# Mutating a minibinder against an archaeal 2-oxoacid:acceptor oxidoreductase

The starting design was a 63-residue minibinder set against a 2-oxoacid:acceptor oxidoreductase family protein from a Thermoplasmatota archaeon. All structures and binding effects here were predicted, not measured, and may be mistaken.

Target sequence, possibly one domain of the protein: MIKIRIGGWAGQGTVRAGTILGRSLSIEQGYHVVQQRSYSAAVRSGIAYSDVIADKKELDELVIDTPNYLLVMYQNTLDEWEDTAKKVDVLIVDSSRVENVPEIPGKIYEVPAGKIAEDIGTAKAANVVLLGSLARVSEKIDIDMLKKTVREEFPEKYTELNIEALEKGFEEVSDRE

Starting binder: MSKKYKYRLTMIAMKRDKKGKLEPLILKSYAKDLEDAKKQMRKLRRKARSKGYNVSALLLEKI

The binder's third strand paired with a target strand, its L58 and L60 making backbone hydrogen bonds to target V33 and Q35. The binder's helix lay along a target loop, where its R42, R45 and R49 formed salt bridges with target D60 or E58. On the first two strands, binder M14 and L22 rested against I27 of a target helix.

Below, residues belong to the binder unless marked as the target's. Each variant was built on the running best and compared with it.

## 1. R16I/M41P

In the prediction, R16I/M41P appeared to compromise binding. Position 16, on the first strand, lost its salt bridges to target E28 and E152. M41 had lain against target D60 and L62, whereas proline only grazed the latter. Proline also disrupts helical hydrogen bonding, making it a plausible culprit.

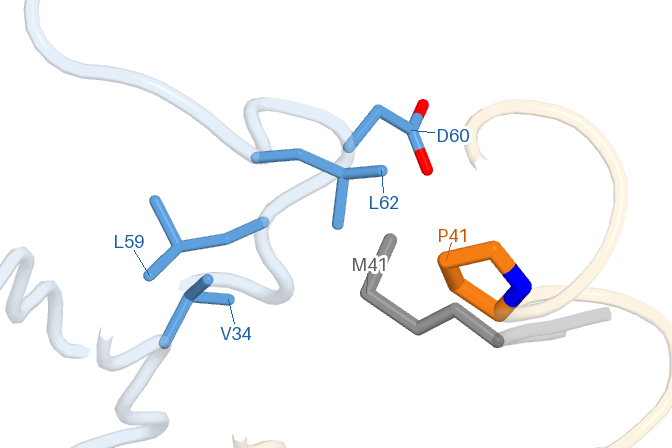
M41P beside target V34, L59, D60 and L62, with the old side chain gray, the new one orange and target residues blue. Only one of the repeated predictions is pictured each time, with dashes for its possible hydrogen bonds; a bond that most other predictions lack is treated as absent in the text.

## 2. R16T/L60I

Per the model, R16T/L60I probably did not alter affinity. Threonine gave up the salt bridges of R16, while I60 kept leucine's contacts and added a backbone hydrogen bond to target R37. Either those salt bridges mattered little or the extra strand pairing offset their loss.

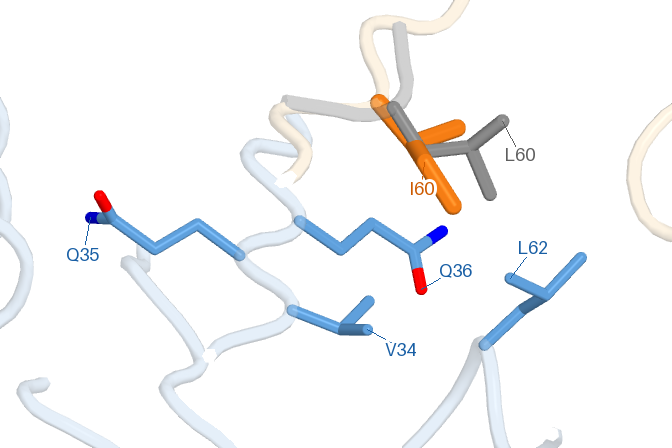
L60I with target V34, Q35, Q36 and L62.

## 3. S56A/A57V

The computed result for S56A/A57V was improved binding. On the third strand, S56 had only brushed the target, but alanine nestled against target I27 and hydrogen-bonded to target S26 through its backbone. V57 extended alanine's contact with target V33 to target G22, R23 and Q35. Valine suits strands and probably filled space between the target's helix and strand. Both mutations were carried forward.

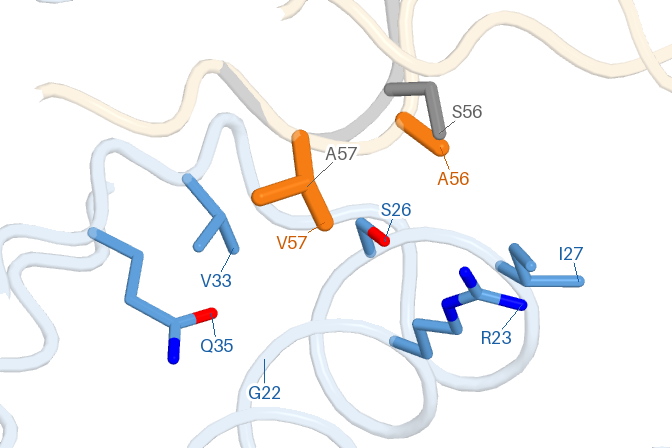
S56A and A57V with target G22, R23, S26, I27, V33 and Q35.

## 4. R42K/E61V

With R42K/E61V swapped in, the binder was predicted to bind much like the running best. Helical position 42 lost its salt bridge to target D60, and strand position 61 lost one to target R37, while L34 gained contact with target V63. Exposed charge pairs compete with water, which may explain the small effect.

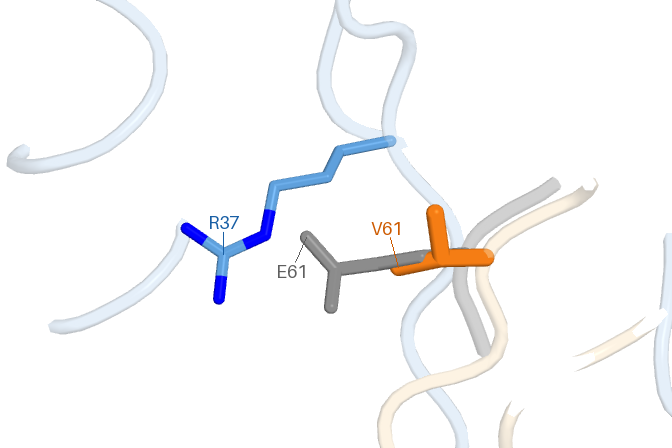
E61V next to target R37.

## 5. M14F/K38A

As modelled, M14F/K38A appeared to boost binding. Methionine had touched target I27, and the broader phenylalanine also covered target R23, whose side chain has a nonpolar stem. In the helix, alanine surrendered most of lysine's contact with target L62. L34 met target V63, and V55 met target S26 and I27. The pair joined the running best, though their contributions could not be separated.

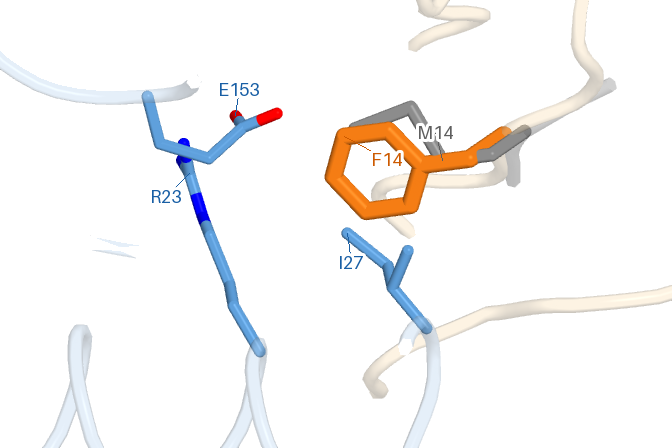
M14F with target R23, I27 and E153.

## 6. I12V/K47E

The model suggested that I12V/K47E left affinity unchanged. Either side chain at strand position 12 only skimmed target R23, and helical position 47 had no lasting target contact with either charge. Both sites seemed peripheral.

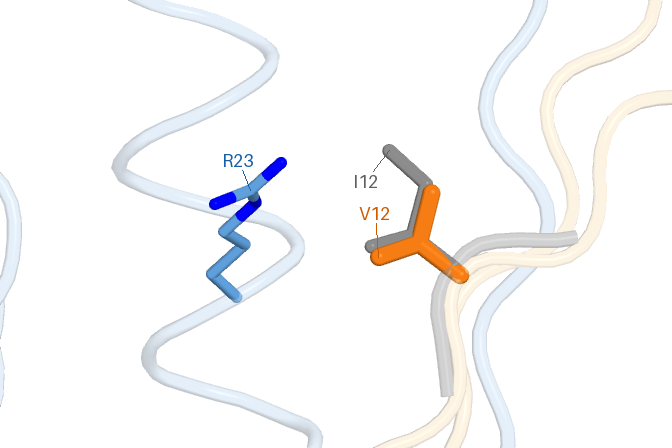
I12V near target R23.

## 7. F14Y/A38Y

The forecast for F14Y/A38Y was poorer binding. Y14 kept target I27 but lost phenylalanine's packing against target R23. Y38 reached further than alanine, contacting target E61 and L62 and hydrogen-bonding to the latter's backbone. However, L22 and V55 lost contacts, so the added bulk may have disturbed the fit elsewhere.

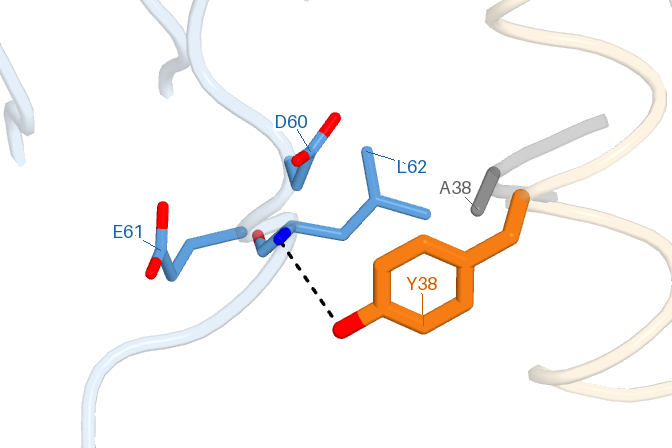
A38Y with target D60, E61 and L62.

## 8. A38Y/L58M

Swapping in A38Y/L58M gave a weaker predicted binder. Y38 engaged the target loop as before. M58 preserved the strand pairing but lost leucine's packing against target V34. F14 also parted from target R23, and R16 from target E28. The recurrence of A38Y cast suspicion on it, although L58M could have contributed.

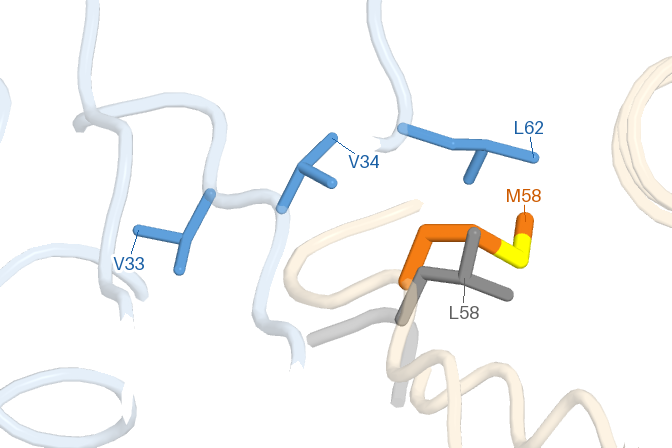
L58M with target V33, V34 and L62.

## 9. F14Y/R45G

In the calculation, F14Y/R45G appeared to impair binding. Y14 now hydrogen-bonded to target R23 instead of packing against it. Glycine removed the salt bridge from R45 to target E58 and its hydrogen bond to the backbone of target L59. The cost may have come from the tyrosine or from glycine loosening the helix.

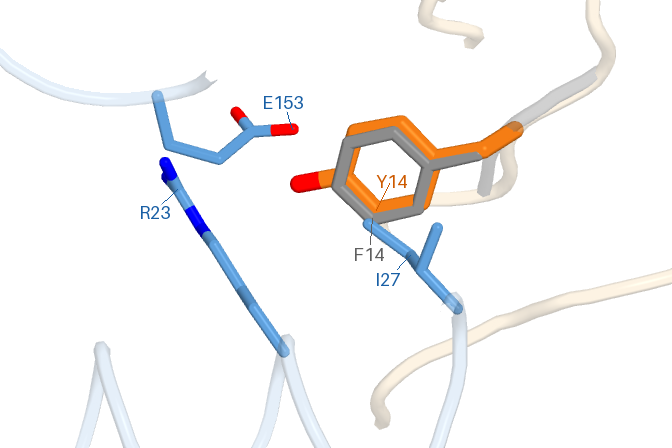
F14Y with target R23, I27 and E153.

## 10. L58F/K62I

According to the model, L58F/K62I probably left affinity where it was. F58 retained both the strand pairing and leucine's contact with target V34, suggesting room for a ring. Near the strand's end, I62 reached target Y39 where lysine had made no stable contact, but V57 lost target R23.

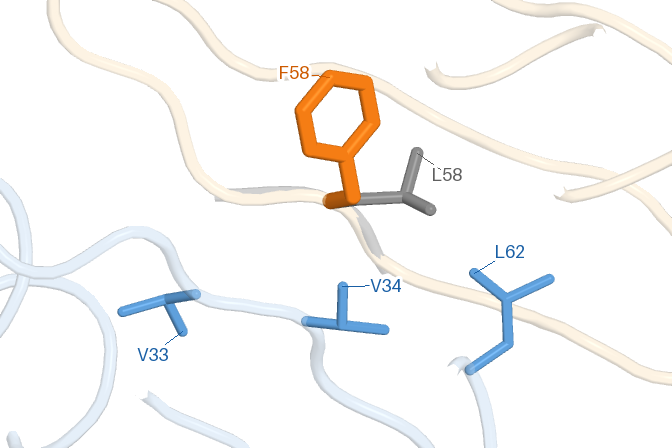
L58F with target V33, V34 and L62.

## 11. I12Y/L34W

The computed verdict on I12Y/L34W was unaffected binding. Y12 lay against target R23 more fully than isoleucine had, and helical W34 traded target V63 for target L62 and I64. Meanwhile F14 lost target R23, and V55 left the target helix. The larger rings seemed merely to redistribute contact.

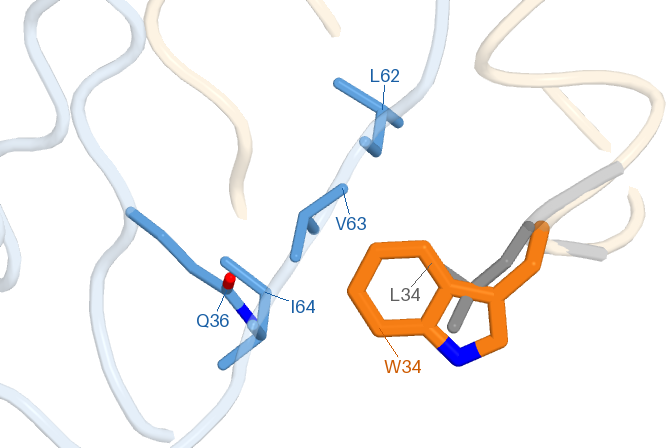
L34W with target Q36, L62, V63 and I64.

## 12. K15R/R45M

With K15R/R45M in place, the design was predicted to be a stronger binder. Strand position 15 had no persistent target contact before or after, and M45 abandoned arginine's bonds to target E58 and L59, so direct contacts did not explain the gain. Elsewhere, M41 met target V34, L60 met target Q36, and A56 hydrogen-bonded to target S26. Methionine, unlike glycine, favors helices and may have allowed closer seating. Both mutations were kept.

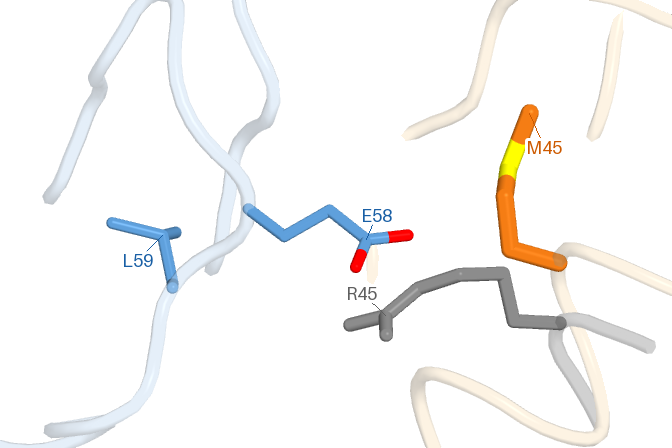
R45M near target E58 and L59.

## 13. A56I/L60V

In the prediction, A56I/L60V appeared to compromise binding severely. I56 pressed against target R23, S26 and V33, losing alanine's backbone hydrogen bond. V60 still touched target L62, but its backbone bond moved from target Q35 to Q36. The whole binder shifted, perhaps because isoleucine was too large for position 56.

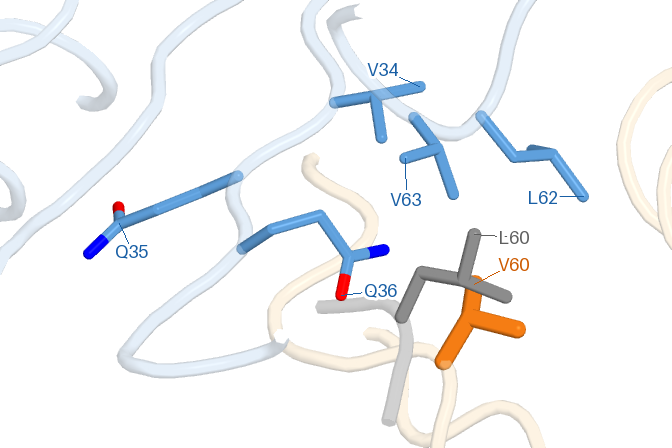
L60V with target V34, Q35, Q36, L62 and V63.

## 14. M1R/V55H

Per the model, M1R/V55H probably had no effect on affinity. Terminal position 1 made no lasting target contact either way. On the third strand, H55 preserved valine's contacts with target S26 and I27 and added a hydrogen bond to the backbone of target S26, without evident benefit.

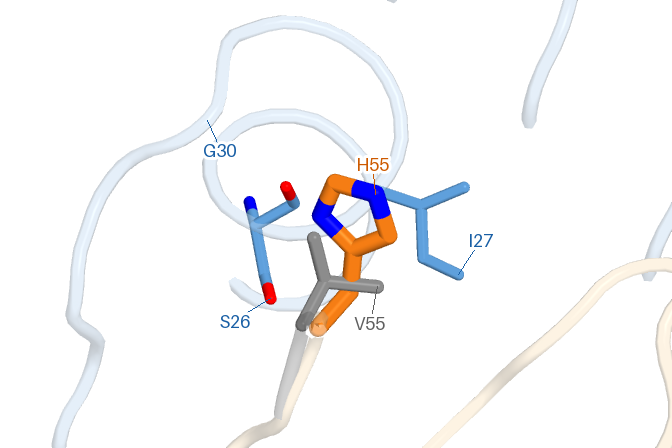
V55H with target S26, I27 and G30.

## 15. A37M/A38Y

The modelled outcome of A37M/A38Y was far poorer binding. Where two helical alanines had only grazed the target loop, both new side chains lay against target L62, and Y38 hydrogen-bonded to the backbone of target D60. Yet L34, M41 and R42 each lost a contact, suggesting that the bulk propped the helix away from the target.

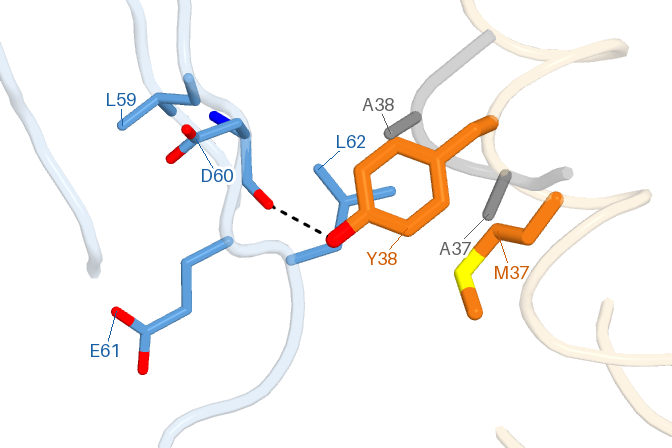
A37M and A38Y with target L59, D60, E61 and L62.

## 16. V55H/V57I

Introducing V55H/V57I produced a weaker predicted binder. H55 again hydrogen-bonded to target S26. I57 added target G22 to valine's contacts, but M41 lost target V34. Since V55H had been tolerated earlier, the likelier cause was isoleucine overfilling position 57.

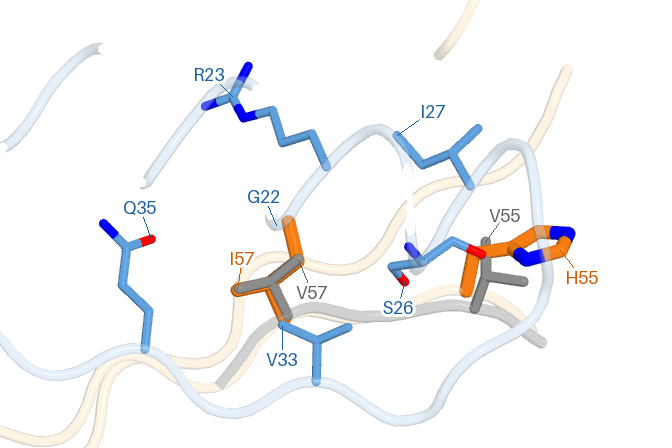
V55H and V57I with target G22, R23, S26, I27, V33 and Q35.

## What the predictions favor

The best design was variant 12, carrying M14F/K15R/K38A/R45M/S56A/A57V. It was predicted to bind far better than the start, with a confidently modelled interface.

Final binder: MSKKYKYRLTMIAFRRDKKGKLEPLILKSYAKDLEDAAKQMRKLMRKARSKGYNVAVLLLEKI

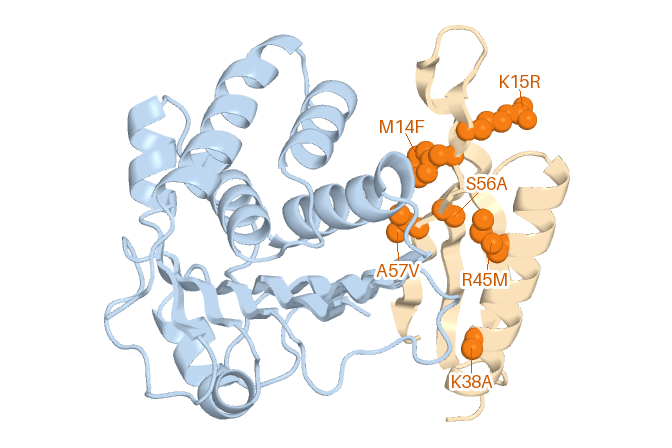
The final complex, with the target pale blue, the binder pale orange and side chains that differ from the start as orange spheres.

The predictions favor a binder that pairs with target V33 and Q35 through the backbone of positions 58 and 60. Leucine or phenylalanine at 58 covers target V34, and leucine or isoleucine at 60 covers target L62. Against the target helix around R23, S26 and I27, they favor closely sized nonpolar side chains: phenylalanine at 14, alanine at 56 and valine at 57.

Along the target loop, they favor a small residue at 38 and accept methionine at 45. R16, R42 and R49 retained salt bridges in the final design, although those from 16 and 42 could be lost in variants with little predicted cost.

The changes to avoid, each seen only in paired mutations, are tyrosine at 14 or 38, isoleucine at 56 or 57, and proline or glycine within the contacting helix.